# Shaping a nanobody against a flavodoxin-like protein

The surface covered by this nanobody consisted of two helices and their neighbouring loops, where exposed hydrophobic side chains lay among charged ones. It belonged to a flavodoxin-like domain-containing protein from Candidatus Aenigmatarchaeota archaeon. All structures and effects on binding were computed by a predictive model, and none was measured.

Target sequence: MKIIMAFSSGDNSAEAIIDLLLSRSKKKFYNVKLSDVSKVKSFDIFELASLKVPDVVTEKLENRVSEMIRKGKKHLIISGQLSIITKYGYVPLINIEGCKNLNPWMIIFFDIIGSDSRGDQQSMDRQYALLLSTITESFLKTIKVDIKNINKSIKELSNIIKEMV

Starting nanobody: QVQLVETGGGLVQAGGSLRLSCVASGGTRKIFNMGWFRQAPGKERDFVAGIFIEIGFTYYQDSVKGRFTISRDNAKNTVYLQMNSLKPEDTAVYYCKADRDSEDDDYEGEEVWGRGTLVTVSS

Here is the predicted structure of the unmutated complex.
């Protein structure tokens, strides 16, 4: 089984793009969203600033993926923001150990063109995605998303997903 | 054939508001994305705002964030653009665009455009 991880910076655009792709797909894929995992009420502002945020989110993600695999779900795409910015700085939502345990085949990073997303978070997310891909020995693919022409991004993504099956 | 009809354009003072509507009619294939573009005289057509129709995800050009809101009414096959805090530089013809499923089952989709509605913002 191949797992794809698809990340965006600064918002939930990765989750939306994957949802859009899957709504038009004839094949059965499952979007496992970080926003669903991370919006448990235990993530208040104080916990989001703590050093444990990556570990908590990662544990919940691993549990969700394990449950889906036990139920016979085969084609999983994990999607979401790679990080959040707090008053204390950059906090990733996925730790290294959990990413290794999930063993992705490919990591996709959405590089949004025309967004007001400032370079610091996106630059740090790009570097962290590279680290994760290196440690997990997964492919890393950057997809440039032009919000003026979403269809182009959907076509690129659909070609990648054909490789999962 | 699907047709897009824009309404709601007109003349407004700077700082004012307008609401544009785009009604989609006549087609049978699914529309998965709709948006607004604008073209000022002598300029290229520029993106304003978009929405993924089924899931409601909205996205905006940076220059209009916080001032413009795109929304939908799927029962009426209508997309709206609420424009607040209008500035003279918002003066343009506003076009509605829809992306619909293609006959060829290739994910790329097909674009459909409306004829546009003029928005003039005076000082």
């Amino acid at each position: 089984m191949k797992i794809i991880m698809a990340f965006s910076s600064g918002d939930n655009s990765a989750e939306a793009i994957i949802d859009l792709l899957l709504s038009r797909s004839k094949k059965k894929f499952y979007n496992v969203k970080l926003s669903d995992v991370s919006k448990v009420k235990s993530f208040d502002i104080f916990e989001l600033a703590s050093l444990k945020v990556p570990d908590v989110v990662t544990e919940k993600l691993e549990n969700r993926v394990s449950e889906m695999i036990r139920k016979g779900k085969k084609h999983l795409i994990i999607s979401g923001q790679l990080s959040i910015i707090t008053k204390y700085g950059y906090v990733p939502l996925i730790n290294i150990e959990g990413c290794k345990n999930l063993n992705p085949w490919m990591i996709i990073f959405f590089d949004i063109i025309g967004s007001d997303s400032r370079g610091d978070q996106q630059s740090m997310d790009r570097q962290y995605a590279l680290l994760l891909s290196t440690i997990t020995e997964s492919f890393l693919k950057t997809i440039k998303v032009d919000i003026k022409n979403i269809n182009k991004s959907i076509k690129e993504l659909s070609n990648i997903i054909k490789e999962m099956v | 054939q699907v047709q897009l009809v824009e309404t709601g354009g007109g003349l407004v003072q700077a700082g004012g508001s307008l609401r544009l509507s785009c009604v989609a009619s006549g087609g049978t294939r699914k529309i998965f994305n709709m948006g607004w573009f604008r073209q000022a005289p002598g300029k290229e057509r520029d993106f304003v705002a978009g929405i993924f129709i089924e899931i409601g995800f909205t996205y905006y050009q940076d220059s209009v964030k916080g001032r413009f809101t795109i929304s939908r009414d799927n029962a009426k096959n209508t997309v709206y653009l609420q424009m607040n805090s209008l500035k003279p530089e918002d003066t343009a013809v506003y076009y509605c665009k829809a992306d619909r499923d293609s006959e060829d089952d290739d994910y790329e989709g097909e674009e459909v455009w409306g004829r546009g509605t003029l928005v003039t913002v005076s000082s």

Residues are numbered sequentially along each chain, without an antibody numbering scheme. All three of the nanobody's binding loops, or CDRs, met the target. Phe32 in CDR1 rested on target Leu20, Arg24 and Asn151. CDR2 covered a patch around target Ala16, Ile147 and Ile150, while the acidic CDR3 faced target Arg24 and Lys155. Each variant mutated the best nanobody so far, called the parent, and was compared with it.

## Variant 1

Three mutations came together: isoleucine 55 to valine in CDR2, and aspartate 101 to serine and aspartate 106 to glutamate in CDR3. Ile55 had touched target Ala16 and Asp19, Asp101 had formed a salt bridge with target Arg24, and Asp106 had lacked a steady partner.

The combination was predicted to strengthen binding and became the parent. Val55 kept only target Asp19, Ser101 made no steady contact, and the Glu106 backbone hydrogen-bonded to target Arg24. Binder Lys97 and Asp105 also gained polar contacts, which may have outweighed the lost salt bridge, though no single mutation could be credited.

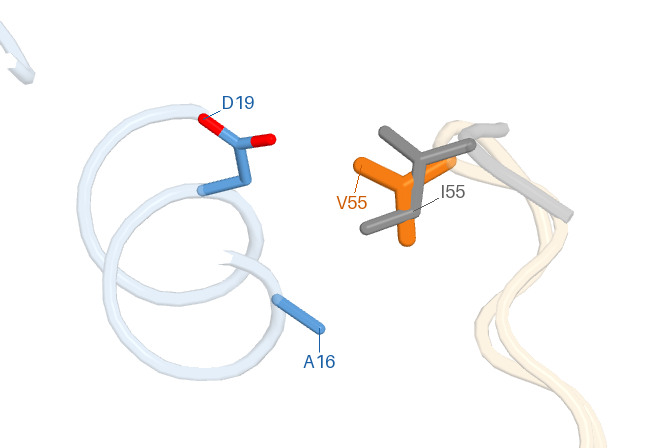
Isoleucine 55 (gray) to valine (orange), with target Ala16 and Asp19 (blue). Each close-up shows one of several predicted models, with close polar atoms joined by dashes; a bond that most other predictions lack is treated as absent in the text.

## Variant 2

The mutation of aspartate 105 to tyrosine replaced a CDR3 residue salt-bridged to target Lys155. Predicted binding weakened, and the parent stayed. Tyr105 found no steady partner, suggesting that a negative charge suited this lysine better than a neutral ring did.

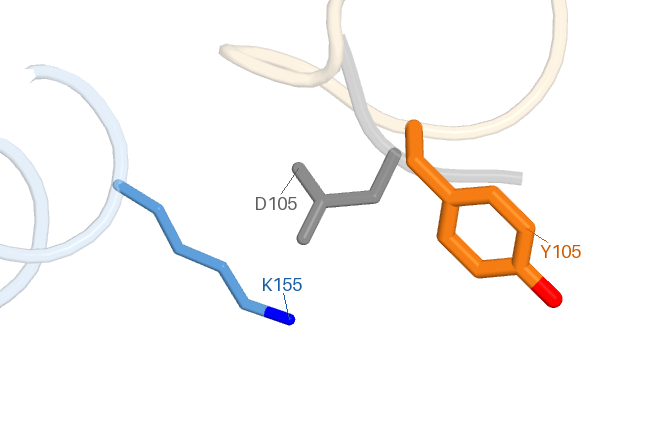
Aspartate 105 to tyrosine, with target Lys155.

## Variant 3

This variant combined glutamate 54 to serine in CDR2 with lysine 97 to tyrosine and tyrosine 107 to glutamine in CDR3. Glu54 had grazed target Ser23, and Lys97 had hydrogen-bonded to the backbone of target Lys148. Tyr107 had lain against target Leu21, Arg24, Ser25 and Ser158, hydrogen-bonding to Ser25.

The set was predicted to weaken binding greatly and was dropped. The nanobody could not be placed reliably. Losing the broad ring of Tyr107 was one plausible cause, inseparable from the other changes.

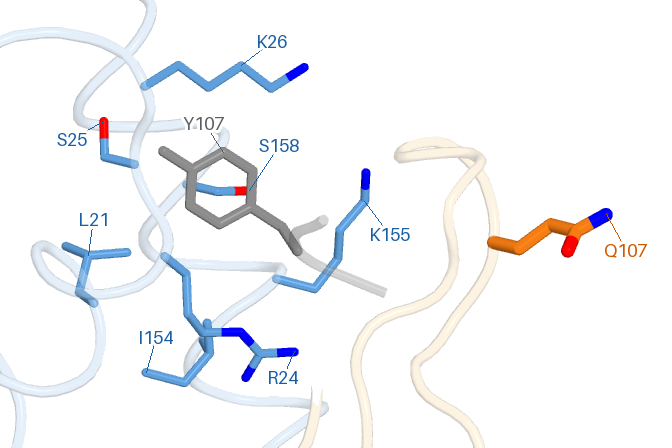
Tyrosine 107 to glutamine, laid onto the parent's pose near target Leu21, Arg24, Ser25 and Ser158.

## Variant 4

Tyrosine 59 to serine in CDR2 accompanied lysine 97 to serine and tyrosine 107 to aspartate. Tyr59 had leaned on target Ile147, and the other two had made the contacts just described.

Computed binding was far weaker, so the parent was kept. No trustworthy pose emerged, but three short polar side chains probably offered too little surface to replace the larger originals.

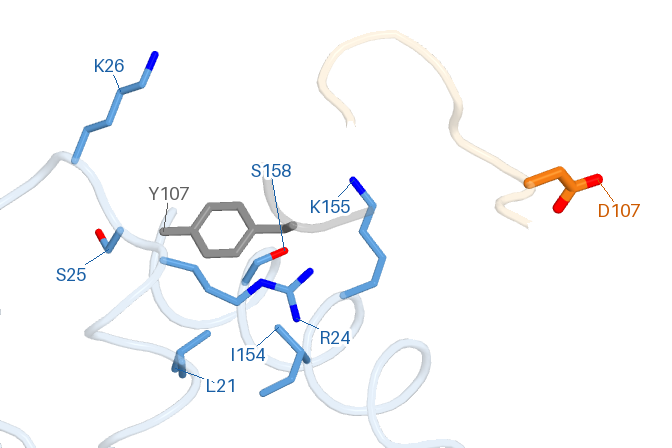
Tyrosine 107 to aspartate, laid onto the parent's pose near target Leu21, Arg24, Ser25 and Ser158.

## Variant 5

The mutations were tyrosine 59 to phenylalanine, aspartate 105 to glutamine and glutamate 106 to glutamine. The original residues had engaged target Ile147, Lys155 and Arg24, respectively.

A large predicted weakening ruled the set out and left its pose uncertain. Removing two negative charges beside a basic surface may have been responsible, although the missing tyrosine hydroxyl could also have mattered.

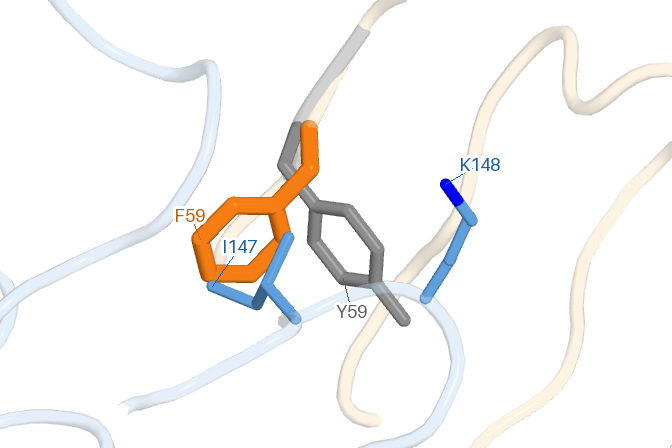
Tyrosine 59 to phenylalanine, laid onto the parent's pose beside target Ile147 and Lys148.

## Variant 6

In CDR3, glutamate 110 to leucine altered a residue that had only brushed target Asn151. The mutation was predicted to strengthen binding and was carried forward. Leu110 remained just as peripheral, and binder Glu108 stopped packing against target Lys155, so the contacts did not explain the gain.

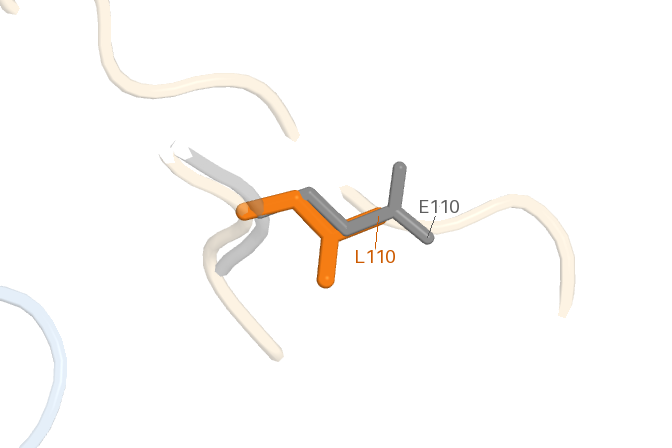
Glutamate 110 to leucine, with no target residue near enough to draw.

## Variant 7

Phenylalanine 32 to valine was paired with glycine 109 to alanine in CDR3. Phe32 had spanned target Leu20, Arg24 and Asn151, whereas Gly109 had scarcely reached the latter two.

Binding was predicted to weaken sharply, and neither mutation was kept. Val32 reached only target Arg24, and CDR2 also lost contacts. Valine was probably too short to span both helices, though the alanine may have contributed.

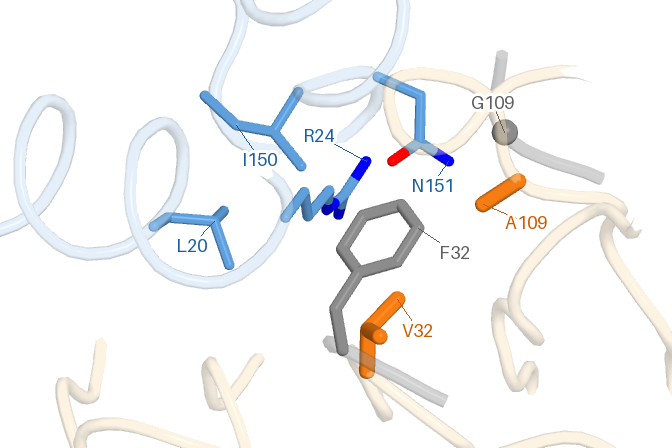
Phenylalanine 32 to valine and glycine 109 to alanine, with target Leu20, Arg24, Ile150 and Asn151.

## Variant 8

Glycine 109 to serine added a small side chain at the fringe of target Arg24 and Asn151. This was predicted to weaken binding, and glycine stayed.

Ser109 hydrogen-bonded to both target residues, but binder Phe32 lost target Asn151 and binder Lys97 lost its bond to target Lys148. The new bonds apparently did not repay the disturbance around them.

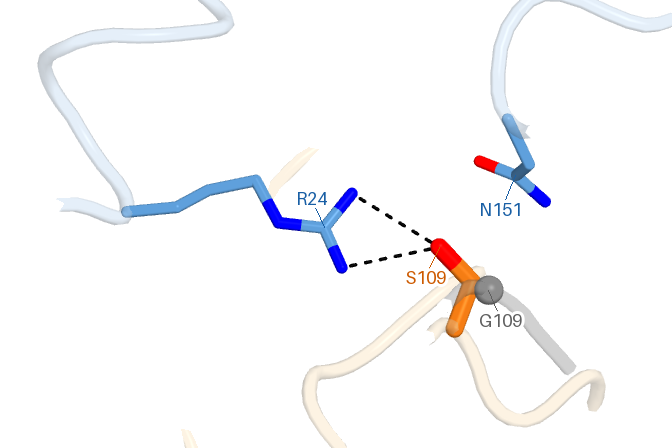
Glycine 109 to serine, with target Arg24 and Asn151.

## Variant 9

Valine 55 to serine and phenylalanine 57 to valine, both in CDR2, joined lysine 97 to aspartate. Val55 had contacted target Ala16 and Asp19, Phe57 had covered target Ser13, Ala16 and Ile147, and Lys97 had bonded to the backbone of target Lys148.

The variant was discarded, with much weaker predicted binding and no dependable pose. Reduced hydrophobic cover, the charge reversal or both could have been responsible.

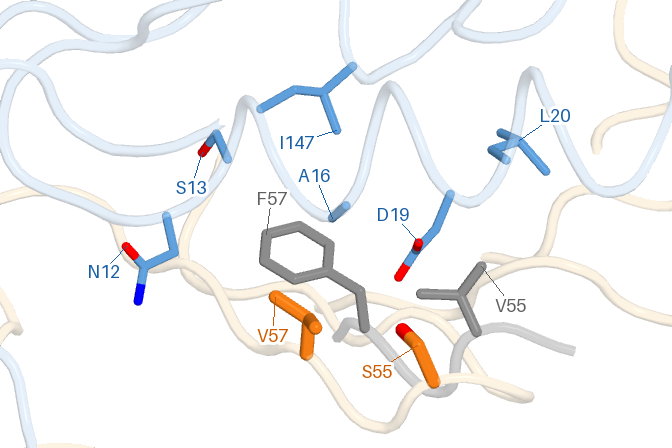
Phenylalanine 57 to valine and valine 55 to serine, near target Ser13, Ala16, Asp19 and Ile147.

## Variant 10

Asparagine 33 to aspartate changed a CDR1 residue in faint contact with target Ile150. Modelled binding weakened greatly, and the parent stood.

Asp33 only skimmed target Arg24 and Ile150, while binder Phe32 lost target Leu20 and Asn151, and binder Phe52 lost target Ile17. Aspartate resembles asparagine in shape but is charged and lacks its side-chain hydrogen-bond donor, which may have unsettled the nearby aromatic packing.

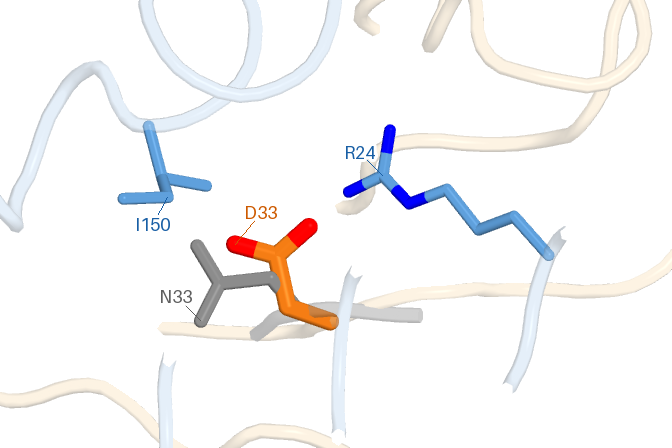
Asparagine 33 to aspartate, with target Arg24 and Ile150.

## Variant 11

Here the mutation was glutamate 106 to histidine. Glu106 had rested against target Lys26 and bonded through its own backbone to target Arg24.

The prediction was weaker binding, so glutamate remained. His106 still touched target Lys26 but lacked the hydrogen bond. A mostly neutral ring probably also complemented these basic residues less well.

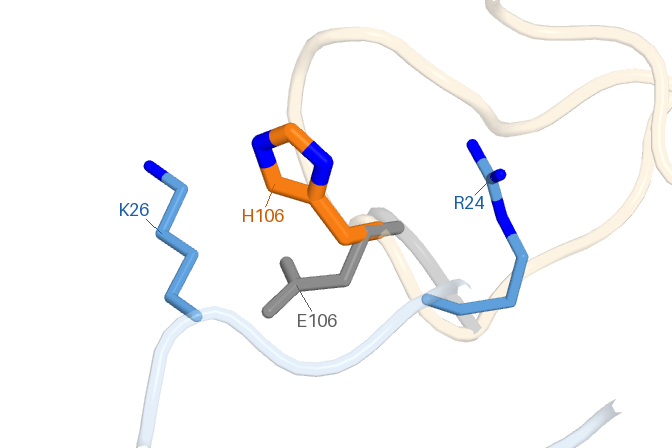
Glutamate 106 to histidine, with target Arg24 and Lys26.

## Variant 12

Glycine 109 to glutamine put a long polar side chain where there had been only glancing contact with target Arg24 and Asn151. It was predicted to weaken binding severely and was not retained.

Gln109 hydrogen-bonded to the target backbone at Lys148, Ile150 and Asn151, but binder Phe32 left target Leu20 and Arg24. As with serine, making room for a side chain seemed to cost existing packing.

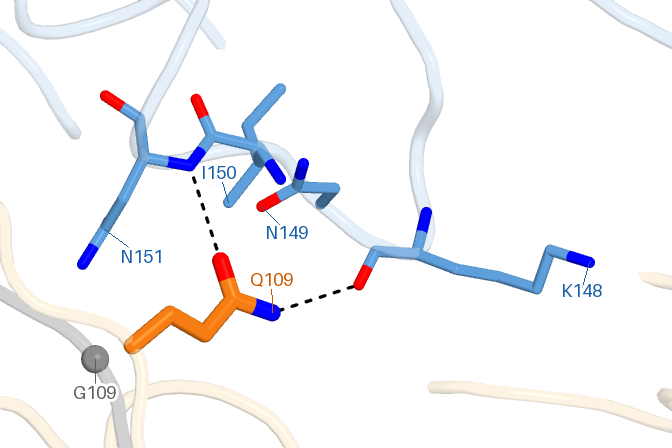
Glycine 109 to glutamine, with the parent laid onto the new pose beside target Lys148, Asn149, Ile150 and Asn151.

## Variant 13

Phenylalanine 57 to tyrosine added a hydroxyl to the ring lying on target Ser13, Ala16 and Ile147. Predicted binding strengthened, making this the new parent.

Tyr57 kept the same partners, so its contacts gave no clear explanation. Tyrosine may have preserved the packing while better suiting the polar rim near target Asp11.

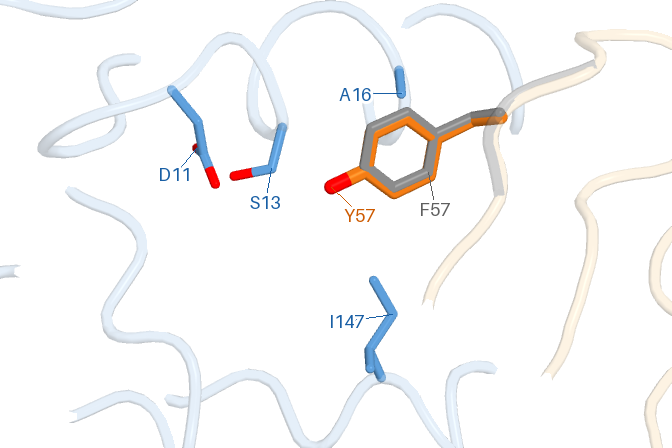
Phenylalanine 57 to tyrosine, with target Asp11, Ser13, Ala16 and Ile147.

## Variant 14

Two rings were enlarged: phenylalanine 32 to tryptophan in CDR1 and phenylalanine 52 to tryptophan in CDR2. In this parent, Phe32 had touched target Leu20 and Arg24, and Phe52 had sat among target Ala16, Ile17, Leu20, Ile147 and Ile150.

Together they were predicted to strengthen binding, and both were kept. Trp32 additionally reached target Asn151 and Ile154. Trp52 gave up target Leu20 but hydrogen-bonded to the backbone of target Ile147, and binder Asn33 replaced binder Lys97 in bonding to target Lys148. Tryptophan's wider ring and hydrogen-bond donor probably suited this patch, though neither mutation was tested alone.

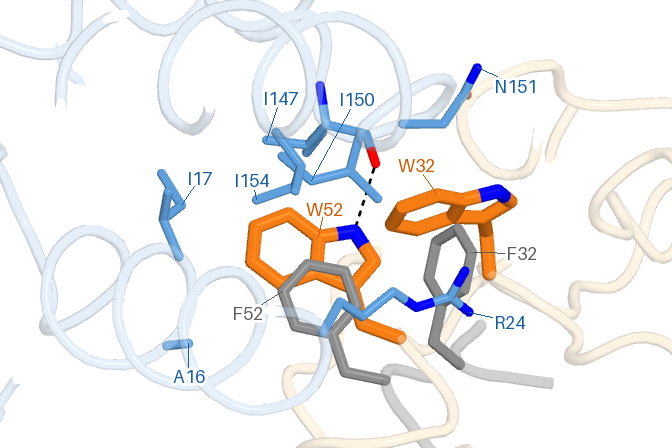
Phenylalanines 32 and 52 to tryptophan, near target Ala16, Ile17, Arg24, Ile147, Asn151 and Ile154.

## Variant 15

This variant carried valine 55 to alanine, tyrosine 59 to isoleucine and tyrosine 107 to glutamate. Val55 had touched target Asp19 and Leu20, and Tyr59 target Ile147 and Lys148. Tyr107 had by now settled against target Ile154, Lys155 and Ser158, its backbone bonded to target Asn151.

Predicted binding fell steeply, and the parent remained. In an altered pose, Ala55 had no steady contact, Ile59 kept only target Ile147, and Glu107 formed a salt bridge with target Lys155. That charge pair apparently could not replace the lost packing.

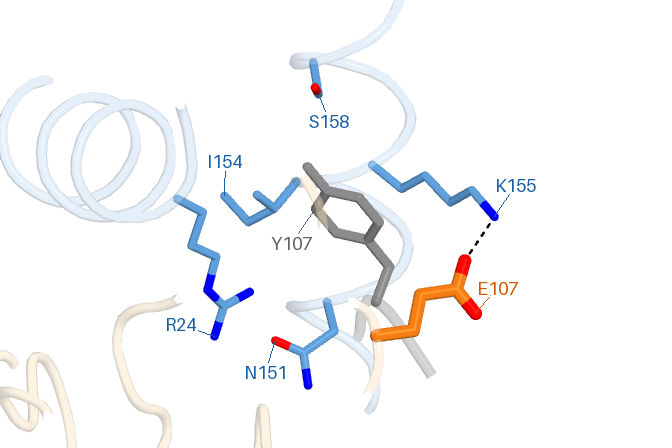
Tyrosine 107 to glutamate, near target Asn151, Ile154, Lys155 and Ser158.

## Variant 16

Glutamate 54 to tyrosine came with tyrosine 59 to asparagine and tyrosine 107 to histidine. In this parent, Glu54 had touched target Leu20, hydrogen-bonded to target Ser23 and formed a salt bridge with target Arg24. Both tyrosines had sat as just described.

These mutations were predicted to weaken binding greatly and were set aside. Without a reliable pose the cause was uncertain, but losing a charge pair and two large rings could have accounted for it.

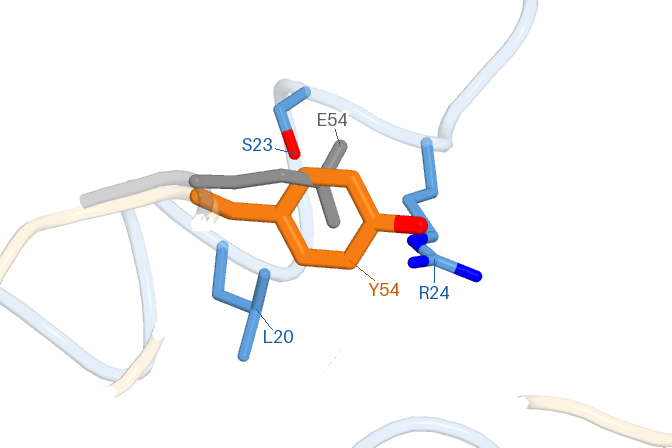
Glutamate 54 to tyrosine, laid onto the parent's pose beside target Leu20, Ser23 and Arg24.

## Variant 17

Aspartate 105 to methionine and glutamate 108 to methionine made CDR3 less acidic. Asp105 had paired with target Lys155, while Glu108 had hardly met target Asn151.

Far weaker binding was predicted, so neither was adopted. Both methionines touched target Ile154, with Met105 also reaching target Arg24 and Met108 target Asn151. However, the salt bridge vanished, and binder Trp32 lost target Arg24 and Ile154. The methionines may have competed with it for the same surface.

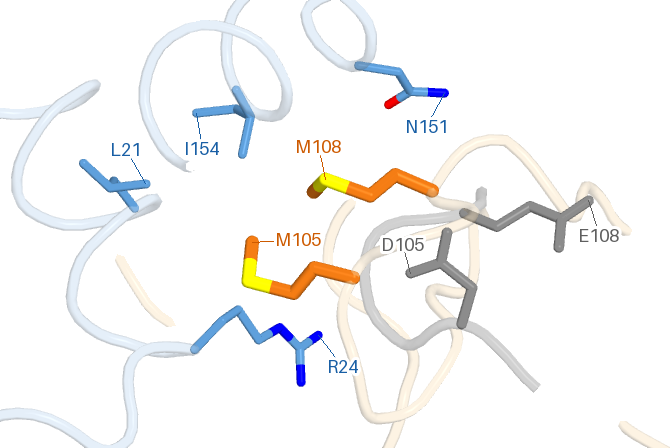
Aspartate 105 and glutamate 108 to methionine, with the parent laid onto the new pose near target Leu21, Arg24, Asn151 and Ile154.

## Variant 18

Glutamate 108 to aspartate shortened a side chain in marginal contact with target Asn151. Predicted binding was essentially unchanged, and the parent was retained. Asp108 kept both the charge and the marginal contact, which probably explained the tolerance.

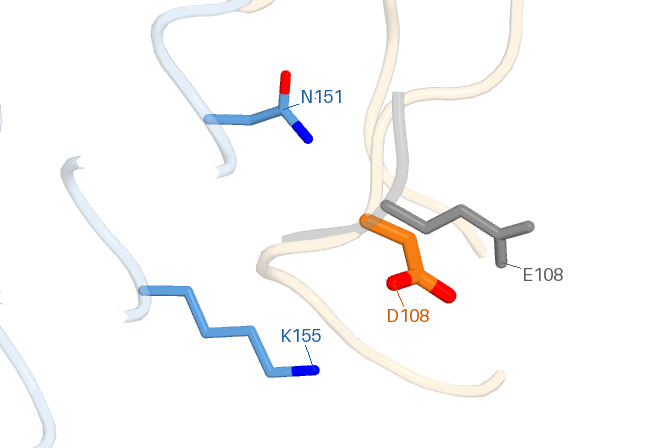
Glutamate 108 to aspartate, with target Asn151 and Lys155.

## What the predictions favored

The best design was variant 14, predicted to bind far more strongly than the starting nanobody, with a confidently modelled interface. It had accumulated Trp32, Trp52, Val55, Tyr57, Ser101, Glu106 and Leu110.

Final nanobody: QVQLVETGGGLVQAGGSLRLSCVASGGTRKIWNMGWFRQAPGKERDFVAGIWIEVGYTYYQDSVKGRFTISRDNAKNTVYLQMNSLKPEDTAVYYCKADRSSEDDEYEGLEVWGRGTLVTVSS

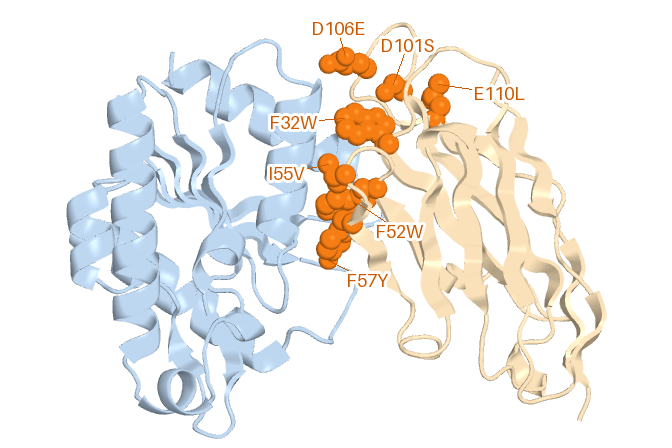
The final complex, with the target pale blue, the nanobody pale orange and side chains differing from the start as orange spheres.

The predictions favored large aromatic side chains over the target's hydrophobic patch. Binder Trp32 and Trp52 spanned the two helices, Tyr59 covered target Ile147 and Lys148, and Tyr107 lay along target Ile154, Lys155 and Ser158. Tyrosine was preferred to phenylalanine at binder position 57, where in the final model it hydrogen-bonded to target Asp11 and Arg118. Every variant replacing Tyr59 or Tyr107 fared much worse, although all carried other mutations too.

Around that core, the predictions favored acidic residues facing basic ones: Asp105 opposite target Lys155, glutamate over histidine at binder position 106 and, less certainly, Glu54 opposite target Arg24. Negative charge was not preferred everywhere, since leucine outperformed glutamate at binder position 110, while position 108 accepted either acid.

The changes to avoid, on these predictions, were aspartate in place of binder Asn33, a side chain at binder Gly109, and combinations that shrank the aromatic residues. New hydrogen bonds or hydrophobic contacts were generally disfavored when they came at the expense of the aromatic core.